Side-chain swaps in a minibinder for a ribonuclease P protein

A glutamate, sitting in a loop just past the end of a helix, marks the site considered here on the ribonuclease P protein component from Acidobacteriota. All structures and outcomes below are computed, and none has been measured in the laboratory.

Target sequence: MPKSISLRKSQEFRTVYEKGKRLDGHFITVFVSPNHLDCHRLGITASRKVSLRAVDRNRLKRLIRETFRLSEIVVSSTEKRYDWVINVKRSLLKVKLADSLKDFQRLISCLAIEEESKTYQAGQEKP

Starting binder, 64 residues: MSAFEREREENMERLRKEGLEGEAKVFRVLFKGVFRQLAKNGEEITPERVGDQAQEVVKEIFDN

The predicted pose of the binder on its target:
């Protein structure tokens, strides 16, 4: 099992928000920015607009960490290592792990497909 | 063509013939994801196992 690595510094989050690709799901928004590390890193944002209760926000963060951990196959399908920032939406409050998994895994499959498309095009020589 | 490449292509072709283009594209990327995960875990890697696990995830993503 890969070690859980968290984004810690505000600048790390800001870099992902500013330079990363945005992927919109039903329950989450995922921002991804390639890193030059040998591992993926994860940061999670649960705004007070989602819930004023810290217990709710912490529960949602736990749900997203579990989602990420259980998505190893899909995450391993990407060519690059990424810094991931996941913003939870209010709609996540009312759903379970299975819904979160489906949303996340769909978004990351799309990312992996896009990567392969770009690699194929980049592998061709230009006149 | 390797046995792994053959397994991948056969599954993708079956999905395409059923009109499941989106699933075929997802299967392709998940095939290598499964391979990498099995290798990382030190598990036995066979074409059938990789294909079966990739298909399982495709079904989960596209599940009704």
């Amino acid at each position: 099992m890969p070690k859980s690595i968290s984004l810690r510094k505000s600048q790390e989050f800001r870099t992902v928000y500013e330079k990363g690709k945005r992927l919109d799901g039903h329950f989450i928004t995922v921002f991804v920015s390639p890193n030059h590390l040998d591992c993926h890193r994860l940061g999670i944002t649960a705004s007070r607009k989602v819930s004023l209760r810290a217990v709710d926000r912490n529960r949602l963060k736990r749900l997203i960490r579990e989602t990420f951990r259980l998505s190893e196959i899909v995450v391993s399908s990407t060519e690059k290592r990424y810094d991931w920032v996941i913003n939870v939406k209010r709609s996540l409050l009312k759903v379970k792990l299975a819904d979160s998994l489906k949303d996340f895994q769909r978004l990351i499959s799309c990312l992996a497909i896009e990567e392969e498309s770009k690699t194929y095009q980049a592998g061709q020589e230009k006149p | 063509m390797s046995a792994f490449e053959r397994e991948r292509e056969e599954n993708m072709e079956r999905l395409r013939k059923e009109g499941l283009e989106g699933e075929a594209k997802v299967f392709r990327v998940l095939f290598k994801g499964v391979f990498r995960q099995l290798a990382k875990n030190g598990e036995e890697i066979t074409p059938e196992r990789v294909g079966d696990q990739a298909q399982e995830v495709v079904k989960e993503i596209f599940d009704n």

That glutamate is the target's Glu79, which forms salt bridges with Lys32 and Arg36 of the starting binder. The binder's second helix lies along the target's stretch from Glu72 to Glu79 and also meets Ser109, Ala112, Ile113 and Glu116. Its third helix and tail reach target Ile73, Lys102, Gln105 and Arg106. Every swap is in the binder, and each candidate is compared with the working design, the best so far.

1. What do Val29→Leu and Arg36→Gln, both in helix 2, do to the starting binder? Prediction: affinity decreases sharply, and the model cannot place the binder reliably. Val29 had rested against target Ala112, Ile113 and Glu116, while Arg36 paired with Glu79 and hydrogen-bonded to the backbone of Ser76 and Thr78. Leucine may fit poorly, and glutamine lacks arginine's charge and reach, but either swap could be responsible.

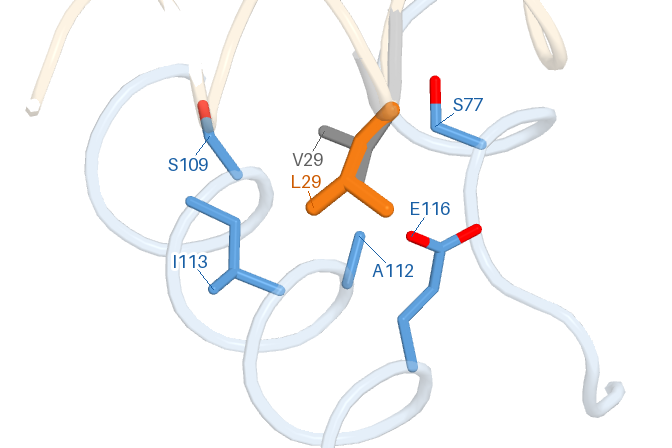
Val29→Leu near target Ser77, Ala112, Ile113 and Glu116, with the old side chain gray, the new one orange and target residues blue. Each close-up shows one of several predicted models, with close polar atoms joined by dashes; the text counts only contacts that most of the models share.

2. How does Arg36→His fare alongside Ile61→Leu in helix 3? Prediction: the calculation strongly disfavors the pair and yields no dependable complex. Histidine, short and mostly neutral, is unlikely to reproduce arginine's bonds to the target loop. Leucine also reshapes the side chain that lay against target Gln105 and Arg106, so the cause remains shared or uncertain.

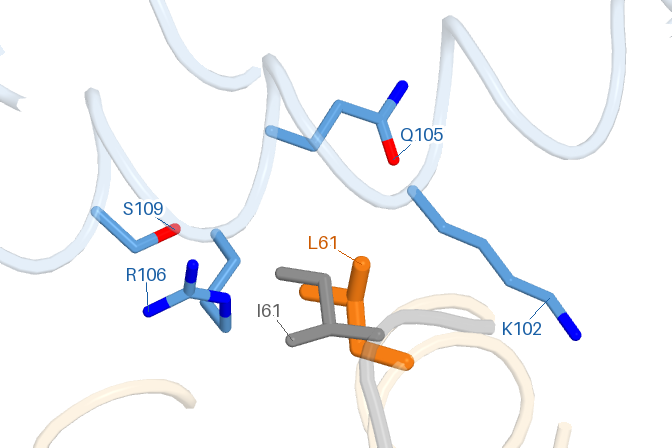
Ile61→Leu beside target Lys102, Gln105, Arg106 and Ser109.

3. What follows from Asn41→Arg in helix 2 together with Ile61→Met? Prediction: affinity increases. Asn41 had no lasting contact, whereas arginine forms a salt bridge with target Glu72. The flexible Met61 keeps the contacts with target Gln105 and Arg106, adds Ser109, and hydrogen-bonds to Arg106 through its backbone. Elsewhere, binder Lys32 settles against Glu79 and binder Gln37 loses its hydrogen bond to Ser76. Either swap may contribute, and both enter the working design.

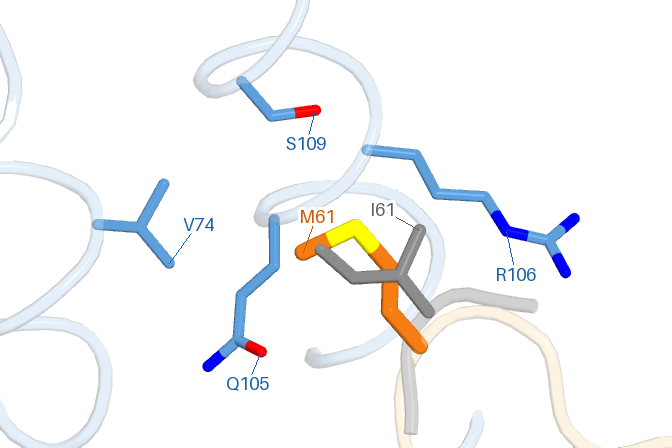
Ile61→Met among target Val74, Gln105, Arg106 and Ser109.

4. What happens with Arg28→Ala, Val29→Arg and Leu30→Ile, consecutive in helix 2? Prediction: affinity is lower, and the binder sits differently. Ala28 touches target Ser77 but cannot keep the salt bridge to Glu116. Arg29 makes no persistent contact where valine met Ala112 and Ile113, and Ile30 loses leucine's contact with Val74. A long, charged residue plausibly suits valine's nonpolar patch poorly, though it is not tested alone.

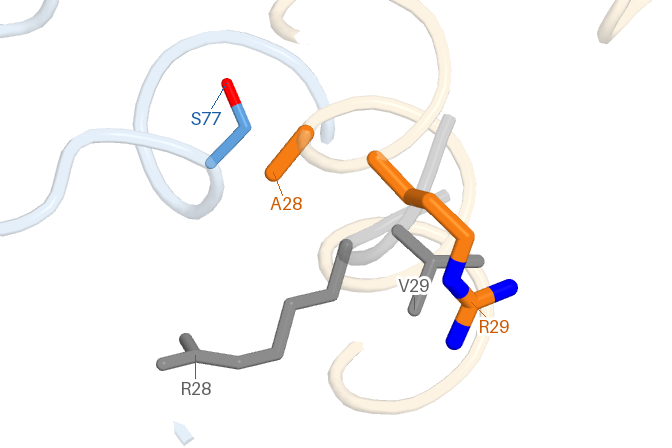
Val29→Arg and Arg28→Ala with target Ser77.

5. How do Val34→Phe in helix 2 and Asp63→Glu in the tail compare with the working design? Prediction: they are very damaging together, leaving the binder's position uncertain. Val34 had touched target Ile73, and an aromatic ring may be too bulky there. Asp63 had bonded to target Lys102 through its backbone, which glutamate could in principle do too.

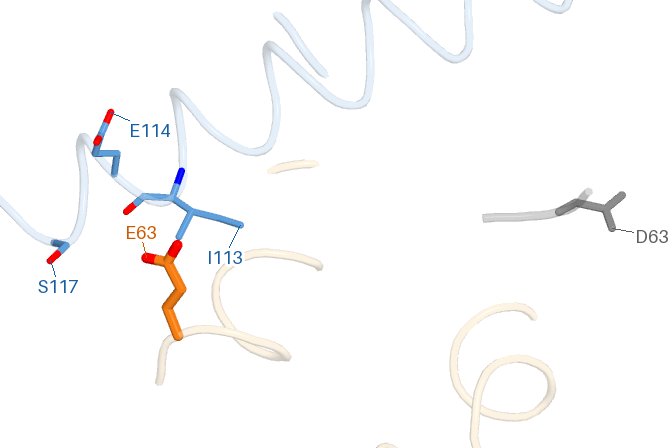
Asp63→Glu with target Ile113, Glu114 and Ser117.

6. What is the effect of Arg28→Met, Leu30→Asn and Lys32→Met along helix 2? Prediction: affinity falls steeply, and no trustworthy arrangement emerges. The methionines remove the positive charges that paired with target Glu116 and Glu79, while asparagine puts a polar group where leucine met Val74. Each is a plausible chemical mismatch.

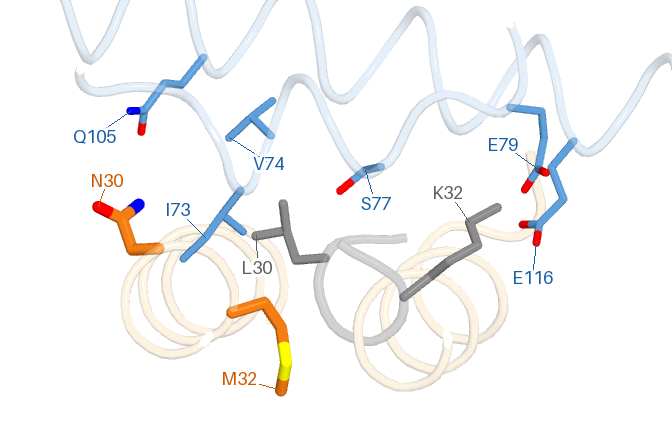
Lys32→Met and Leu30→Asn with target Ile73, Val74, Glu79 and Glu116.

7. What comes of Val26→Ile and Leu30→Trp, a helical turn apart? Prediction: affinity is much lower. Ile26 still touches target Ser109, and Trp30 extends beyond Val74 to Ile73 and Gln105 and hydrogen-bonds to Ser109. However, binder Val29 loses its backbone bond to Ser77, Val34 leaves Ile73, and Lys32 shifts its packing from Glu79 to Ser77. The large ring may gain its contacts by disturbing its neighbors.

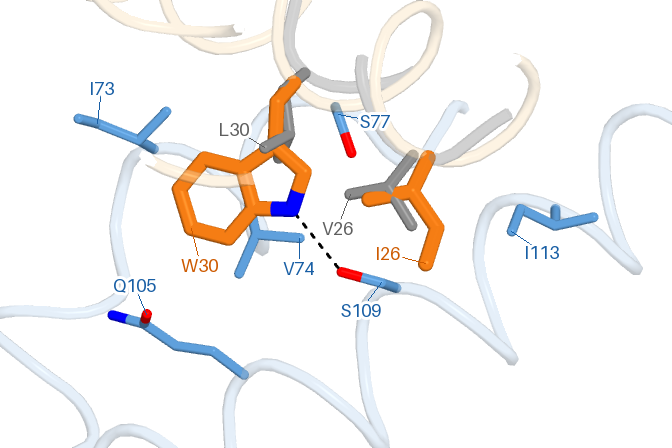
Leu30→Trp and Val26→Ile near target Ile73, Val74, Gln105 and Ser109.

8. What does Arg41→Tyr do by itself? Prediction: it is tolerated, with essentially unchanged affinity. Tyrosine replaces the salt bridge to target Glu72 with a hydrogen bond and packing against the same residue, and binder Asp63 gains a salt bridge to Lys102. A charge at position 41 thus appears optional. With no clear gain, the working design keeps arginine.

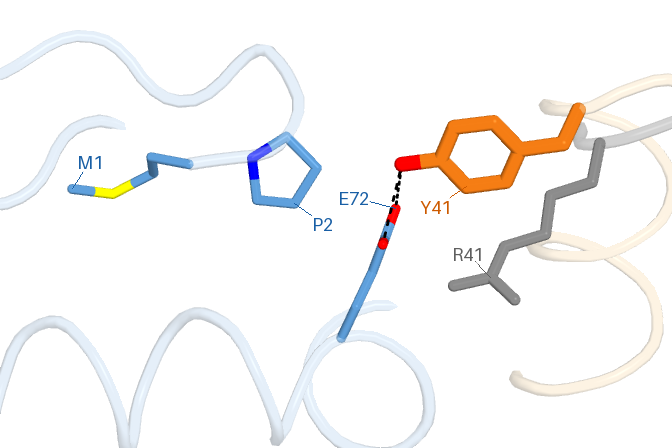
Arg41→Tyr beside target Met1, Pro2 and Glu72.

9. Where do Lys32→Arg and Met61→Ile leave the design? Prediction: affinity decreases, with the binder in another orientation. Lysine had bridged target Glu79 and Glu116, but arginine engages only Glu116. Ile61 holds no steady contact, although it touched Gln105 and Arg106 in the starting binder, so its loss of contact may reflect the overall shift.

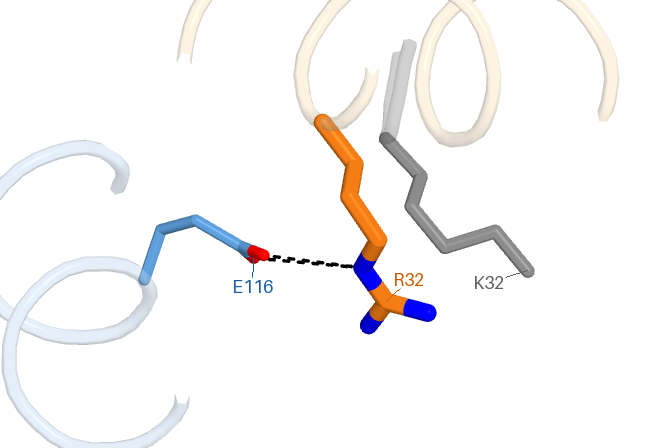
Lys32→Arg with target Glu116.

10. How does the single swap Glu60→Asn in helix 3 turn out? Prediction: it is advantageous, and Asn60 joins the working design. Both side chains only graze target Lys102, and binder Met61 loses its contact with Ser109. The contacts do not explain the gain.

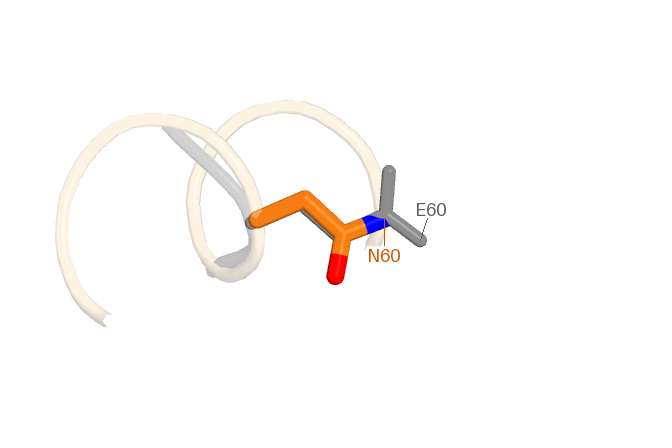
Glu60→Asn, with no target residue near enough to be drawn.

11. What results from combining Val34→Ala with Phe62→Tyr and Asp63→Ala near the binder's end? Prediction: affinity is higher, and all three are carried forward. Ala34 only brushes target Ile73, which valine had lain against, and position 62 stays marginal to Arg106. Asp63 had no stable contact in the working design, but Ala63 bonds to Lys102 through its backbone. Binder Gln37 regains its hydrogen bond to Ser76 and rests against it, while binder Lys40 loses a salt bridge to Glu72. A smaller residue 34 may let the helix settle, but no swap can be credited individually.

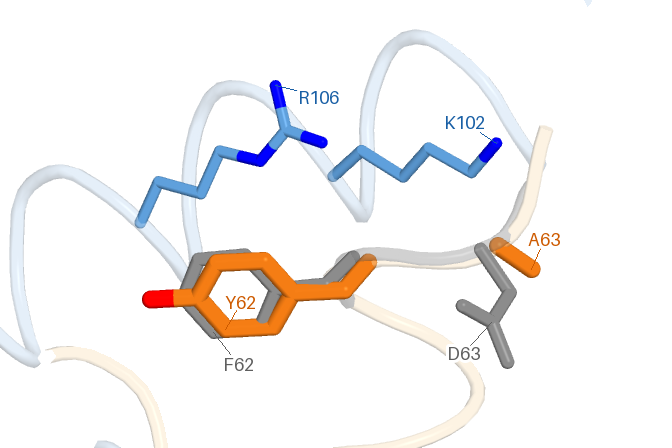
Asp63→Ala and Phe62→Tyr near target Lys102 and Arg106.

12. How does Lys32→Arg behave when paired with Ala63→Ile? Prediction: the calculation disfavors this candidate. Arg32 keeps the salt bridges to target Glu79 and Glu116 and adds a hydrogen bond to the Ser77 backbone, but no longer lies against Glu79. Ile63 keeps the backbone bond to Lys102. Binder Gln37 gives up Ser76 and hydrogen-bonds to Glu72, a rearrangement that may offset arginine's added bond.

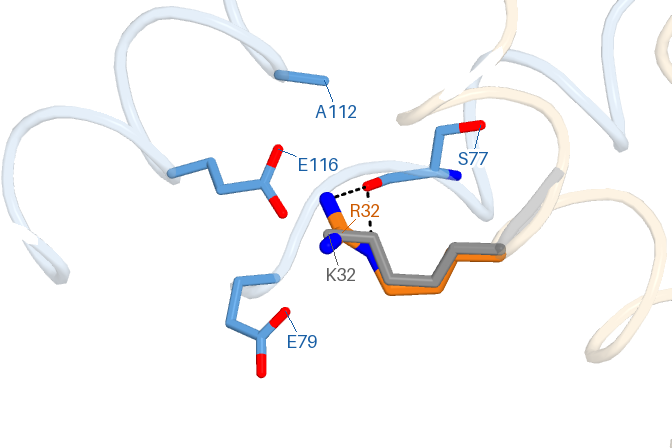
Lys32→Arg among target Ser77, Glu79, Ala112 and Glu116.

13. What do Leu30→Ala and Arg36→Thr bring to helix 2? Prediction: a large drop in affinity, with no reliable placement on the target. Alanine probably falls short of target Val74, and threonine has neither the length nor the charge for arginine's bonds to Ser76, Thr78 and Glu79.

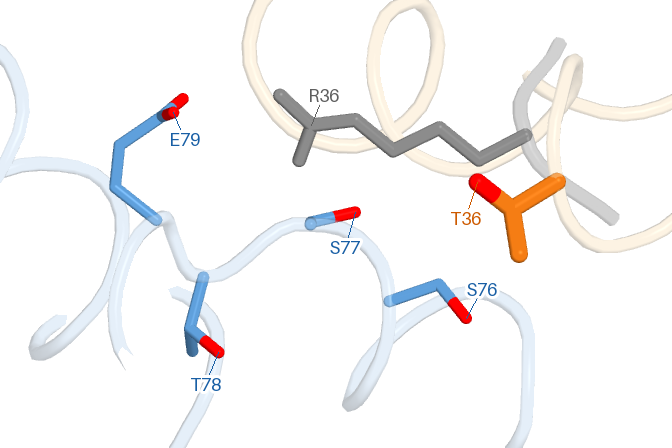
Arg36→Thr with target Ser76, Ser77, Thr78 and Glu79.

14. How does the calculation treat Arg28→Asn, Val29→Ser and Lys40→Trp? Prediction: it strongly disfavors them and finds no convincing complex. Asparagine cannot form the salt bridge to target Glu116, serine offers little nonpolar surface to Ala112 and Ile113, and tryptophan adds bulk where lysine touched the target's Met1. Their separate effects are unknown.

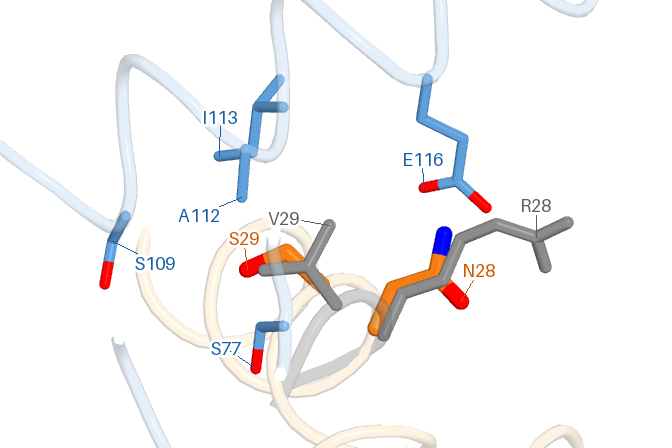
Val29→Ser and Arg28→Asn near target Ser77, Ala112, Ile113 and Glu116.

15. What about Val29→Gln alone? Prediction: the swap is severely damaging, and the binder no longer has a well-defined position. This isolates the residue that touched target Ala112 and Ile113 while its backbone bonded to Ser77. Together with the leucine, arginine and serine candidates, it suggests a snug space needing a side chain both compact and nonpolar.

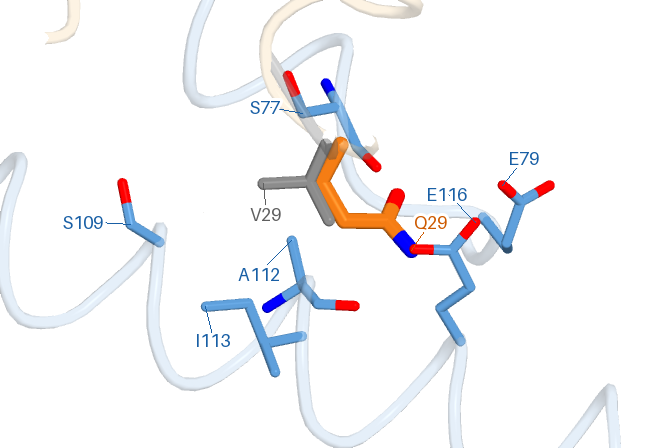
Val29→Gln among target Ser77, Ala112, Ile113 and Glu116.

16. What is the combined effect of Lys32→Arg, Arg36→Ala and Arg41→Phe? Prediction: affinity decreases greatly, and the binder docks differently. Arg32 still pairs with target Glu79 and Glu116, but neither Ala36 nor Phe41 keeps a steady contact. Alanine cannot supply arginine's bonds to the loop, and phenylalanine has no charge or hydroxyl for Glu72, so both losses probably matter.

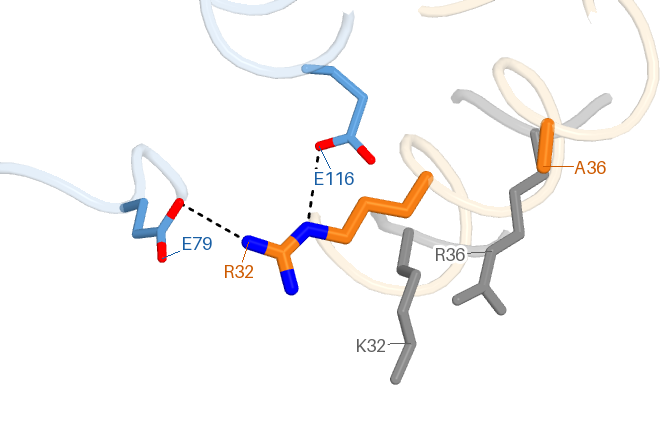
Lys32→Arg and Arg36→Ala with target Glu79 and Glu116.

The best design overall is candidate 11, carrying Val34→Ala, Asn41→Arg, Glu60→Asn, Ile61→Met, Phe62→Tyr and Asp63→Ala. Its predicted affinity is far higher than the starting binder's, and its interface is modelled with confidence.

Final sequence: MSAFEREREENMERLRKEGLEGEAKVFRVLFKGAFRQLAKRGEEITPERVGDQAQEVVKNMYAN

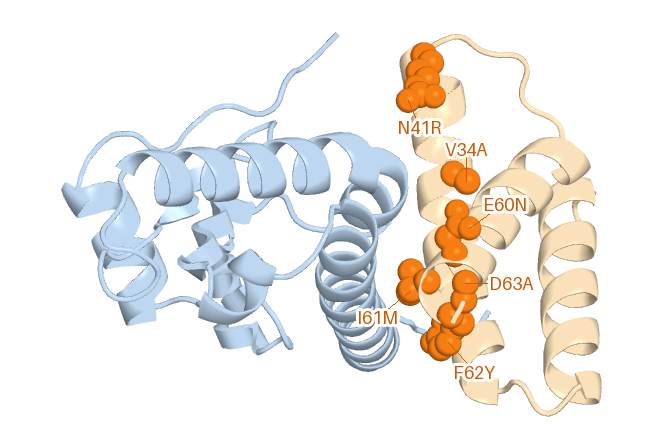
The whole final complex, with the target pale blue, the binder pale orange and side chains that differ from the start as orange spheres.

For this target, the predictions favor a helix that offers positive charges to the glutamates and well-fitted nonpolar groups to the patches between them. Binder Val29, against target Ala112 and Ile113, has the most direct support. Every candidate that replaces Arg36 also fares far worse, though always with other swaps, suggesting that the Ser76 to Glu79 stretch wants a long, positive hydrogen-bond donor. The predictions likewise favor keeping binder Arg28 for Glu116, Lys32 for Glu79 and Glu116, and Leu30 for Val74, while position 41 can meet Glu72 with arginine or tyrosine.

Around this core, the best design has binder Gln37 bonded to target Ser76, Val26 against Ser109, Val57 against Ile73, Met61 along Gln105 and Arg106, and the backbone of Ala63 bonded to Lys102. The calculations argue against polar or larger residues at position 29 and, less directly, against big rings at 30 or 34, arginine at 32, and removing the charges at 28, 32 or 36. Added contacts are no guarantee of higher predicted affinity when they come at the cost of existing ones.